Interviewer: The chemical problem here is a mixed surface. Greasy isoleucines sit close to arginines, a glutamate and a glutamine, so a binder has to bury oily side chains and still satisfy charged and polar neighbours. The target is a DNA-binding NtrC family response regulator from Aurantimonas, and the starting binder is a nanobody. Both are numbered sequentially along the chain.
Target sequence: MSSMLVEASVDFSGRSILIIEDEALIAMEMQEAIEAAGGTVIGPAPSVREAMALIDAGHAIDAAILDIRLSDGISIEVAQRLKSSGVPLIFVTGYDGWHMPGDLEDVPVHRKPNDPENVVRVLFDTWRRVRE
Starting nanobody: QVQLVESGGGLVQAGASLRLSCAASGSTDTLDYGVMGWYRQAPGKQRELVAAIDLFFGEINYADSVKGRFTISRDRAKNMVYLQMNSLKPEDTAVYYCNFLDNYHADPEESWGQGTQVTVSS
How does the starting design meet that surface?

Designer: Mostly through two of its loops. In CDR2, Phe56 lies against the target's Ile68, Ile74 and Ile76, Phe57 covers Ile68, Arg69, Ile74 and Tyr95, and Glu59 forms a salt bridge with Arg69. In CDR3, Asn103 rests on Gly73, Tyr104 packs on Ile76 and Glu77 and hydrogen-bonds to Gln80, Ala106 touches Val48, and Asp107 pairs with Arg49. Tyr33 in CDR1 adds contact with Ile74 and Pro101. Bear in mind that the structures, and every effect on binding I describe, come from a prediction model and not from a laboratory test.

Interviewer: Trial 1 changes tyrosine 33 to arginine in CDR1 and proline 108 to lysine in CDR3. Could you give me your verdict: a help, a hindrance, or neither for binding the target?

Designer: A hindrance, by prediction, so the starting design remains the template. Tyr33 packs on the target's Ile74 and Pro101, while Pro108 only grazes Asp72. With both changes in, the model no longer settles on a pose, so there are no new contacts to read. My inference is that losing the tyrosine ring hurts at this nonpolar spot, but the trial doesn't separate the two changes.

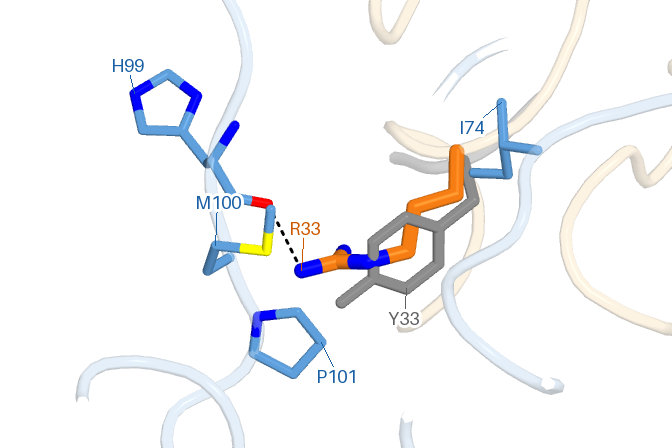
Tyrosine 33 to arginine, with the old side chain in gray, the new one in orange and the target's Ile74, His99, Met100 and Pro101 in blue. Throughout, dashed lines are the polar contacts of just the one model drawn; the description keeps to bonds found in a majority of the models.

Interviewer: Trial 2 takes phenylalanine 56 to isoleucine, phenylalanine 57 to threonine and tyrosine 104 to histidine. How would you characterise the effect on binding?

Designer: Unfavourable: predicted binding suffers, and the template stays. Three contact residues change at once. Phe56 covers the target's three isoleucines, Phe57 reaches from Ile68 to Tyr95, and Tyr104 combines packing on Ile76 and Glu77 with a hydrogen bond to Gln80. The replacements give no dependable pose. Probably the loss of both phenylalanine rings matters, though the share of each change is unknown.

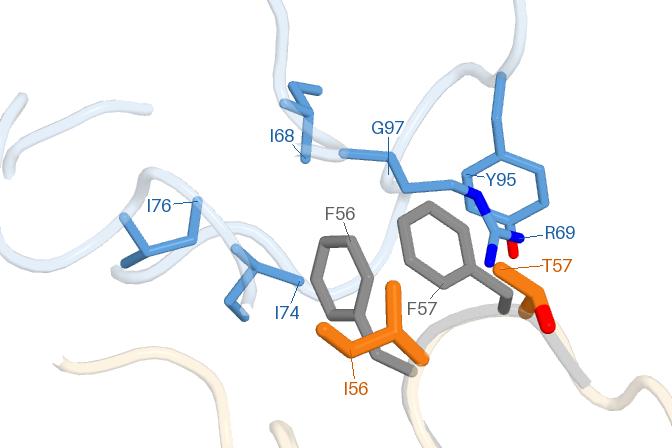
Phenylalanine 56 to isoleucine and phenylalanine 57 to threonine, laid onto the earlier pose beside the target's Ile68, Arg69, Ile74, Ile76, Tyr95 and Gly97.

Interviewer: Trial 3 has phenylalanine 56 to leucine, together with asparagine 103 to lysine. How would you describe the impact on binding?

Designer: Negative, most likely, so nothing carries forward. Phe56 sits on the target's Ile68, Ile74 and Ile76. Asn103 packs on Gly73, and its backbone shares a hydrogen bond with the backbone of Ile74. In the variant neither position can be placed with confidence. Leucine is still oily but has no aromatic ring, and lysine brings a positive charge; I'd infer that either could be at fault.

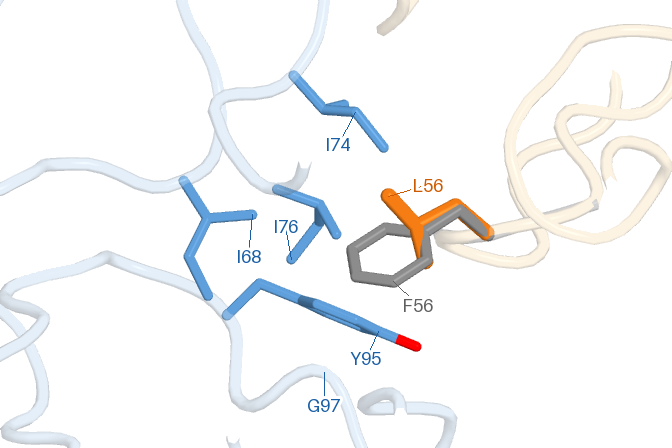
Phenylalanine 56 to leucine, laid onto the earlier pose beside the target's Ile68, Ile74, Ile76, Tyr95 and Gly97.

Interviewer: Trial 4 stays in CDR3: asparagine 103 to leucine, alanine 106 to valine and proline 108 to glycine. Does it improve, impair or maintain binding?

Designer: It likely improves binding, by a plain margin in the predictions, and all three changes enter the template. Leu103 keeps what Asn103 had, the packing on the target's Gly73 and the backbone pairing with Ile74. Val106 gives up its contact with Val48 and its backbone hydrogen bond to Glu77, and packs on Arg49 and Met52 instead. Gly108 has no lasting contact. The larger, oilier side chains may suit this surface better, but the gain belongs to the set.

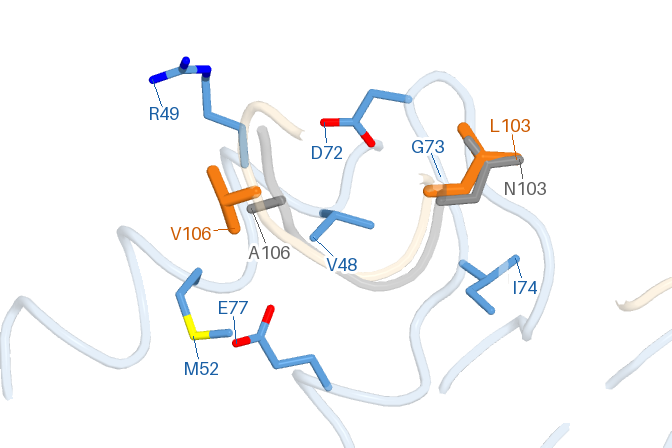
Alanine 106 to valine and asparagine 103 to leucine, near the target's Val48, Arg49, Met52, Asp72, Gly73, Ile74 and Glu77.

Interviewer: In trial 5, aspartate 54 in CDR2 becomes leucine and leucine 101 in CDR3 becomes lysine. Any binding benefit?

Designer: Yes, a predicted benefit, again a plain one, and both changes join the template. Asp54 merely brushes the target's Arg69; Leu54 packs on Tyr95, a pairing that plausibly favours a nonpolar side chain. Position 101 touches nothing steadily before or after. Nearby, Phe56 gains His99 and Met100, while Phe57 lets go of Ile74 and Glu59 loses its salt bridge with Arg69. So the improvement comes with a cost, and the two changes aren't tested apart.

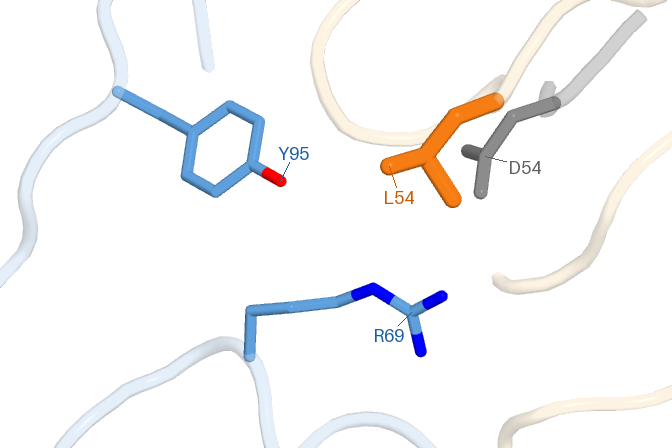
Aspartate 54 to leucine, facing the target's Arg69 and Tyr95.

Interviewer: Trial 6 goes back to the phenylalanines: 56 to glutamate and 57 to isoleucine, plus valine 106 to isoleucine. A help, a hindrance, or neither?

Designer: A hindrance, and a large one in the predictions; the template is unchanged. Phe56 now covers the target's Ile68, Ile74, Ile76, Trp98, His99 and Met100. Phe57 packs on Ile68, Tyr95 and Trp98, and Val106 on Val48, Arg49 and Met52. None of these contacts can be confirmed in the variant. Putting a negative charge into Phe56's largely oily pocket is a likely problem, though the other two changes may contribute.

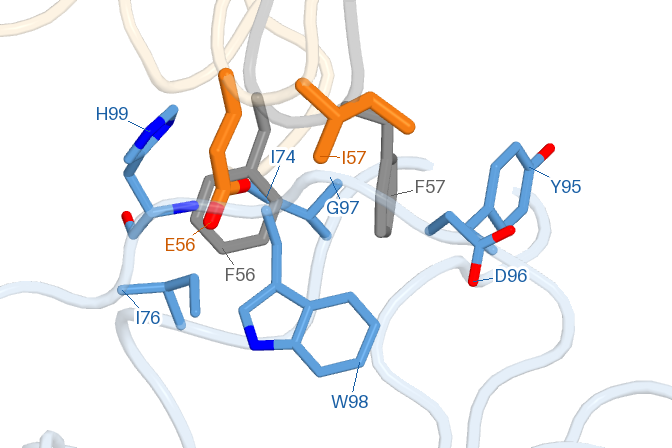
Phenylalanine 56 to glutamate and phenylalanine 57 to isoleucine, laid onto the earlier pose beside the target's Ile74, Ile76, Tyr95, Asp96, Gly97, Trp98 and His99.

Interviewer: Trial 7 is leucine 103 to valine with tyrosine 104 to leucine, both in CDR3. Characterise the effect on binding.

Designer: Unfavourable: predicted binding suffers badly, and the template stands. Leu103 packs on the target's Gly73 and Ile74 and pairs with Ile74 through the backbone. Tyr104 packs on Ile76 and Glu77 and hydrogen-bonds to Gln80. The model finds no reliable placement for the replacements. Leucine at 104 has no polar group to offer Gln80, which is a reasonable suspect, but valine 103 arrives in the same trial.

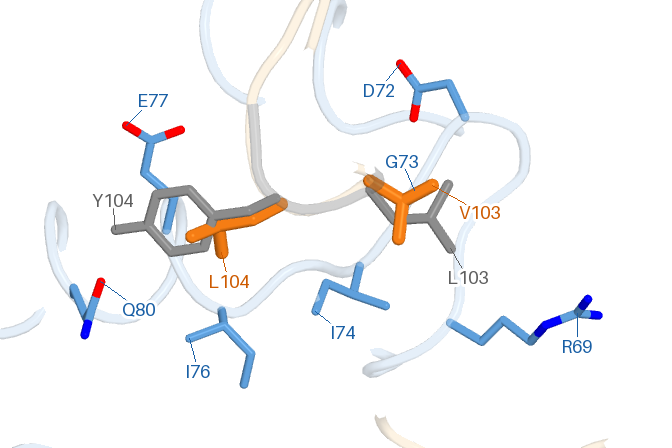
Tyrosine 104 to leucine and leucine 103 to valine, near the target's Arg69, Asp72, Gly73, Ile74, Ile76, Glu77 and Gln80.

Interviewer: Trial 8 changes leucine 55 to serine and glycine 58 to aspartate, both in CDR2. What impact on binding?

Designer: Positive, most likely, by a plain margin, and both changes are kept. Neither old residue holds the target steadily. Asp58 now packs on the target's His99 and hydrogen-bonds to it, while Ser55 just skims the same residue. Phe56 gains a backbone-to-backbone hydrogen bond with His99, and the binder's framework Arg76 hydrogen-bonds to it too. I'd infer that a polar, acidic side chain suits the histidine, but the pair is only tested together.

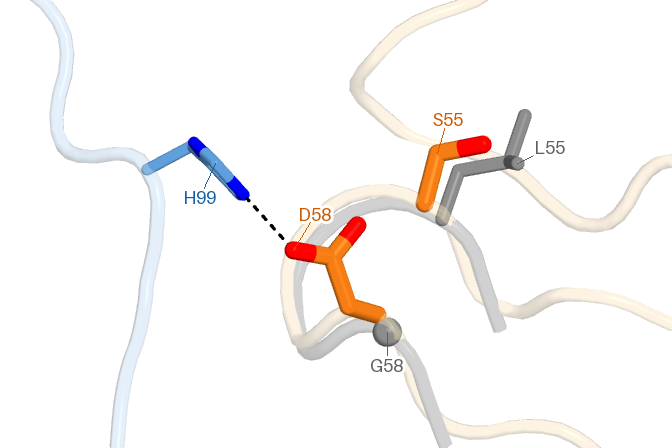
Glycine 58 to aspartate and leucine 55 to serine, around the target's His99.

Interviewer: Trial 9 combines tyrosine 33 to aspartate, phenylalanine 57 to tryptophan and aspartate 107 to glutamate. Improves, impairs or maintains?

Designer: Likely impairs, and by a large predicted margin, so the template holds. Tyr33 packs on the target's Ile74, Phe57 on Ile68, Arg69, Tyr95 and Trp98, and Asp107 forms the salt bridge with Arg49. With the changes, the pose becomes uncertain. Tryptophan keeps an aromatic surface and glutamate keeps the charge, but both are larger than what they replace, and that may be the trouble. The trial can't say which change matters most.

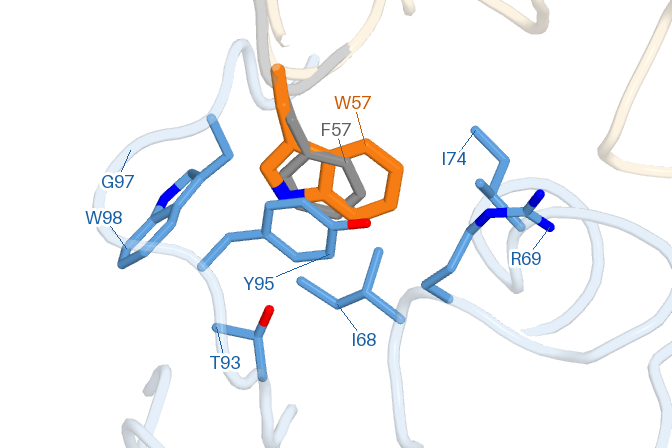
Phenylalanine 57 to tryptophan, laid onto the earlier pose beside the target's Ile68, Arg69, Ile74, Thr93, Tyr95, Gly97 and Trp98.

Interviewer: Trial 10 works in CDR1: aspartate 29 to glutamate, threonine 30 to isoleucine and aspartate 32 to glutamate. Any binding benefit?

Designer: No benefit, no harm, according to the predictions; the template keeps its original residues. All three positions start without steady contact. Glu32 reaches the target's His99, perhaps because glutamate is longer than aspartate, and Leu54 picks up Arg69. Residues 29 and 30 still touch nothing. The added contacts bring no predicted gain, and the structure doesn't explain why.

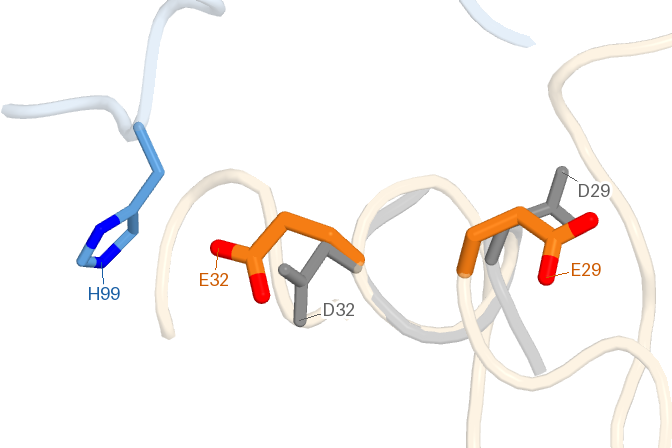
Aspartate 32 to glutamate and aspartate 29 to glutamate, near the target's His99.

Interviewer: Trial 11 has serine 55 to asparagine, phenylalanine 57 to methionine and aspartate 107 to proline. Your verdict: help, hindrance, or neither?

Designer: A hindrance, with a large predicted loss, and the template is untouched. Ser55 has only a marginal contact with the target's His99, but Phe57 packs on Ile68, Arg69, Tyr95 and Trp98, and Asp107 holds Arg49. No trustworthy pose emerges. Proline carries no charge to pair with the arginine, a likely factor, alongside the missing ring at 57.

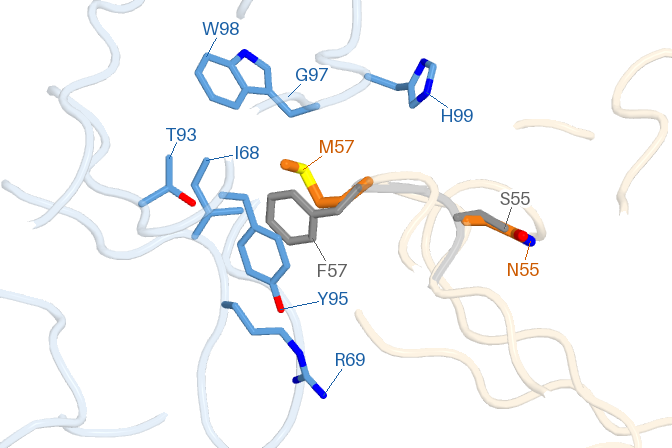
Phenylalanine 57 to methionine and serine 55 to asparagine, laid onto the earlier pose beside the target's Ile68, Arg69, Thr93, Tyr95, Gly97, Trp98 and His99.

Interviewer: Trial 12 is threonine 30 to isoleucine and aspartate 32 to glutamate, with residue 29 left alone. How does binding respond?

Designer: Neutral: predicted binding is essentially unaltered, and the template stays. Glu32 again packs on the target's His99, where Asp32 has no steady contact, and Ile30 remains clear of the target. His99 is already engaged by Asp58, Phe56 and Arg76, so one more neighbour may add little.

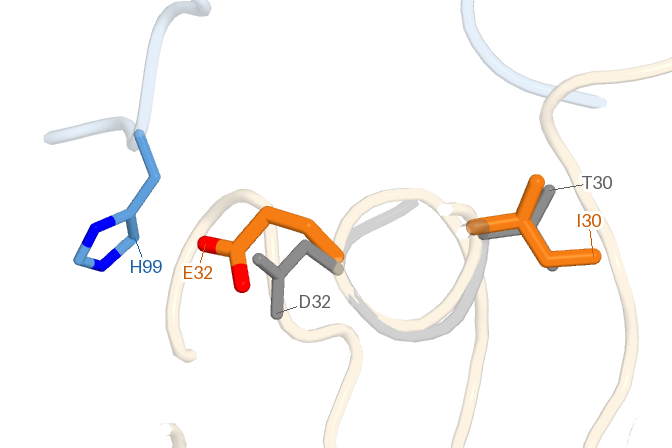
Aspartate 32 to glutamate and threonine 30 to isoleucine, near the target's His99.

Interviewer: Trial 13 pairs aspartate 29 to glutamate and aspartate 32 to glutamate with valine 35 to threonine, also in CDR1. What impact on binding?

Designer: Negative, most likely; the template is retained. Glu32 packs on the target's His99, Tyr33 gains Pro101 and Leu54 gains Arg69, while Arg76 stops packing on His99. Residues 29 and 35 don't touch the target in either version. On contacts alone the loss is hard to explain. Threonine 35 is the newcomer compared with the neutral CDR1 sets, which makes it a suspect.

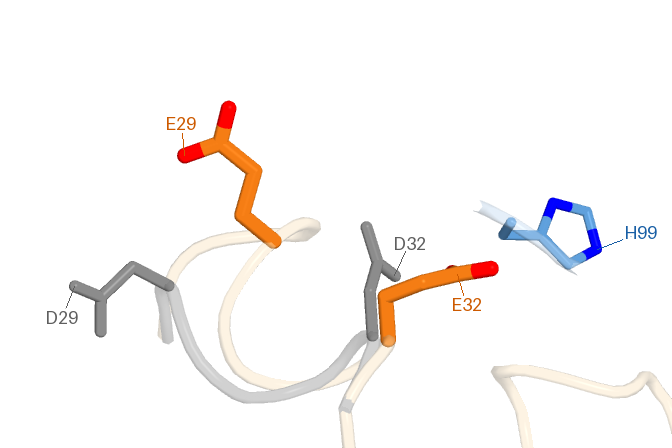
Aspartate 32 to glutamate and aspartate 29 to glutamate, near the target's His99.

Interviewer: Trial 14 drops the change at 29, leaving aspartate 32 to glutamate and valine 35 to threonine. Improves, impairs or maintains?

Designer: Likely impairs, so the template stays put. Glu32 only grazes the target's His99 this time, Leu54 gains Arg69, and residue 35 still makes no contact. Since the loss persists without the change at 29, suspicion of threonine 35 grows. It is more polar than valine and may disturb the binder itself, but that is inference, because the change is never tested alone.

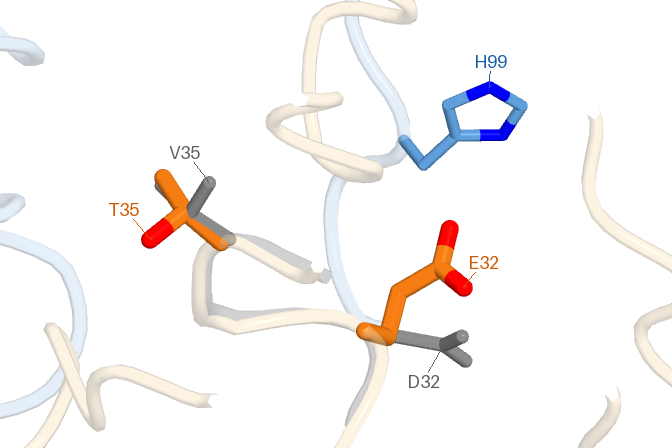
Aspartate 32 to glutamate and valine 35 to threonine, near the target's His99.

Interviewer: Trial 15 takes leucine 54 to glutamine, serine 55 to arginine and leucine 103 to isoleucine. Any binding benefit?

Designer: None. It's a liability, and a large one by prediction, so the template is kept. Leu54 lightly touches the target's Arg69 and Tyr95, Ser55 skirts His99, and Leu103 packs on Gly73 while pairing with Ile74 through the backbone. The variant's pose is too uncertain to show what replaces them. Arginine 55 places a bulky positive charge near the histidine, one possible cause among three.

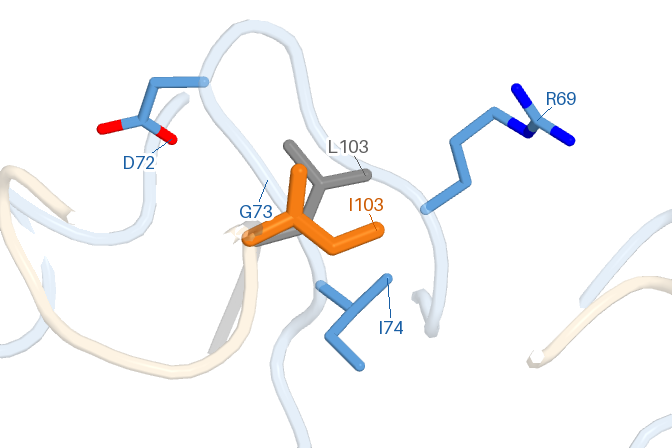
Leucine 103 to isoleucine, near the target's Arg69, Asp72, Gly73 and Ile74.

Interviewer: Trial 16 changes phenylalanine 57 to asparagine, glutamate 59 to serine and leucine 103 to glutamine. A help, a hindrance, or neither?

Designer: A hindrance, again with a large predicted loss; the template survives. Phe57 packs on the target's Ile68, Arg69, Tyr95 and Trp98. Glu59 packs on Tyr95 and hydrogen-bonds to it, and Leu103 rests on Gly73. The model can't place the new side chains firmly. Two oily residues become polar here, which probably weakens the packing, while serine is shorter than glutamate.

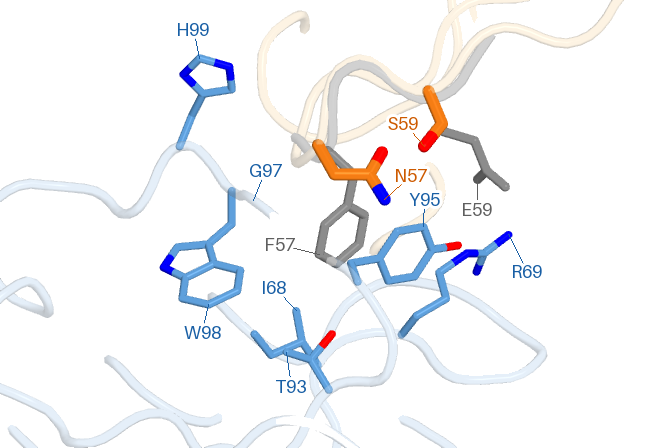
Phenylalanine 57 to asparagine and glutamate 59 to serine, laid onto the earlier pose beside the target's Ile68, Arg69, Thr93, Tyr95, Gly97, Trp98 and His99.

Interviewer: Trial 17 is tyrosine 33 to leucine with phenylalanine 57 to tryptophan. Characterise the effect.

Designer: Unfavourable: predicted binding suffers greatly, and the template remains. Tyr33 packs on the target's Ile74, and Phe57 on Ile68, Arg69, Tyr95 and Trp98. Both contacts become unreadable in the variant. Leucine is nonpolar, so polarity can't be the complaint at 33; the missing ring might be, or the extra bulk of tryptophan at 57.

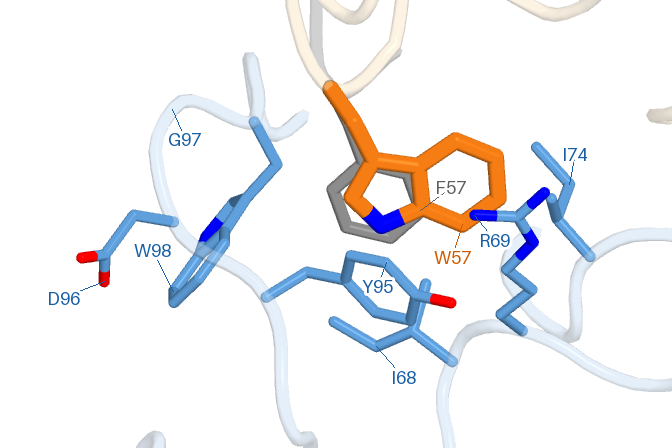
Phenylalanine 57 to tryptophan, near the target's Ile68, Arg69, Ile74, Tyr95, Asp96, Gly97 and Trp98.

Interviewer: Trial 18 brings tyrosine 33 to asparagine, tyrosine 104 to isoleucine and aspartate 107 to glycine. What impact on binding?

Designer: Negative, most likely, and large; the template is again unchanged. Tyr33 packs on the target's Ile74, Tyr104 packs on Ile76 and Glu77 and hydrogen-bonds to Gln80, and Asp107 bridges to Arg49. No firm pose replaces them. Glycine has no side chain to carry a charge, so losing the Arg49 salt bridge is a plausible part of it, as is losing two tyrosine rings.

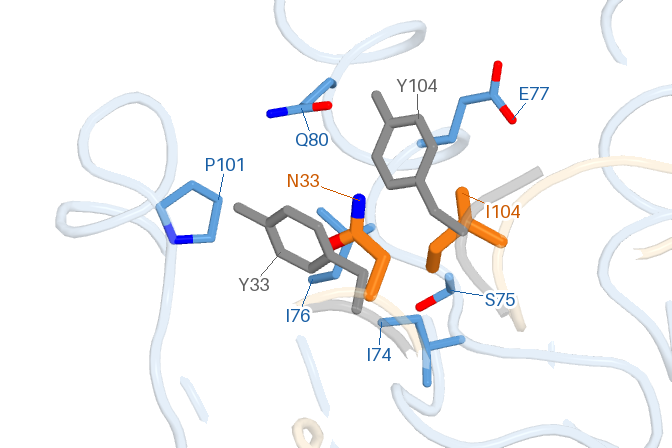
Tyrosine 104 to isoleucine and tyrosine 33 to asparagine, laid onto the earlier pose beside the target's Ile74, Ser75, Ile76, Glu77, Gln80 and Pro101.

Interviewer: Which design stands best at the end?

Designer: The one from trial 8, which combines the changes of trials 4, 5 and 8. It is predicted to bind far better than the start, with a confident interface.
Final design: QVQLVESGGGLVQAGASLRLSCAASGSTDTLDYGVMGWYRQAPGKQRELVAAILSFFDEINYADSVKGRFTISRDRAKNMVYLQMNSLKPEDTAVYYCNFKDLYHVDGEESWGQGTQVTVSS

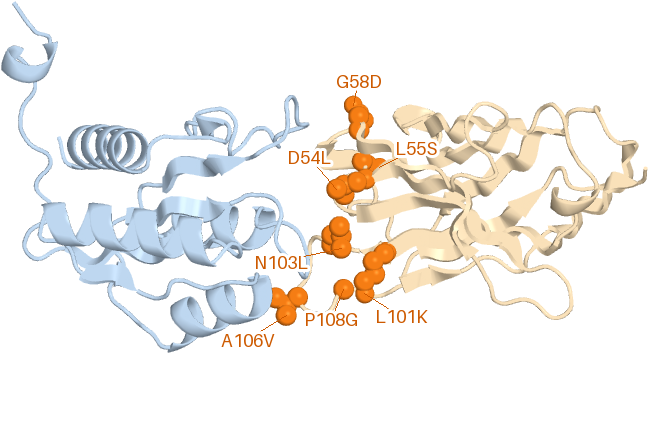
The whole final complex, with the target in pale blue, the nanobody in pale orange and the side chains that differ from the start as orange spheres.

Interviewer: So what does this target want from a binder?

Designer: The predictions favor aromatic rings at the centre. Keep phenylalanine at 56, against the target's isoleucines and the Trp98 to Met100 stretch, and at 57, against Ile68, Arg69, Tyr95 and Trp98. Every set that replaces either one loses, even with tryptophan at 57. Tyrosine looks best at 33 and at 104, where it joins packing to a hydrogen bond with Gln80.

Around that core, they favor leucine at 103 and valine at 106, and an acid at 58 for His99, at 59 for Tyr95 and at 107 for Arg49. Even glutamate at 107 appears only in a losing set. Leucine at 54 and serine at 55 belong to improving sets, while glutamine at 54 and asparagine or arginine at 55 appear only in losing ones.

Avoid charge in the oily pocket under Phe56, and be wary of threonine at 35, although it never touches the target. Changes at 29, 30 and 32 look tolerated but unrewarded. Most of these changes travel in groups, so treat each single-residue lesson as a strong hint rather than a proof.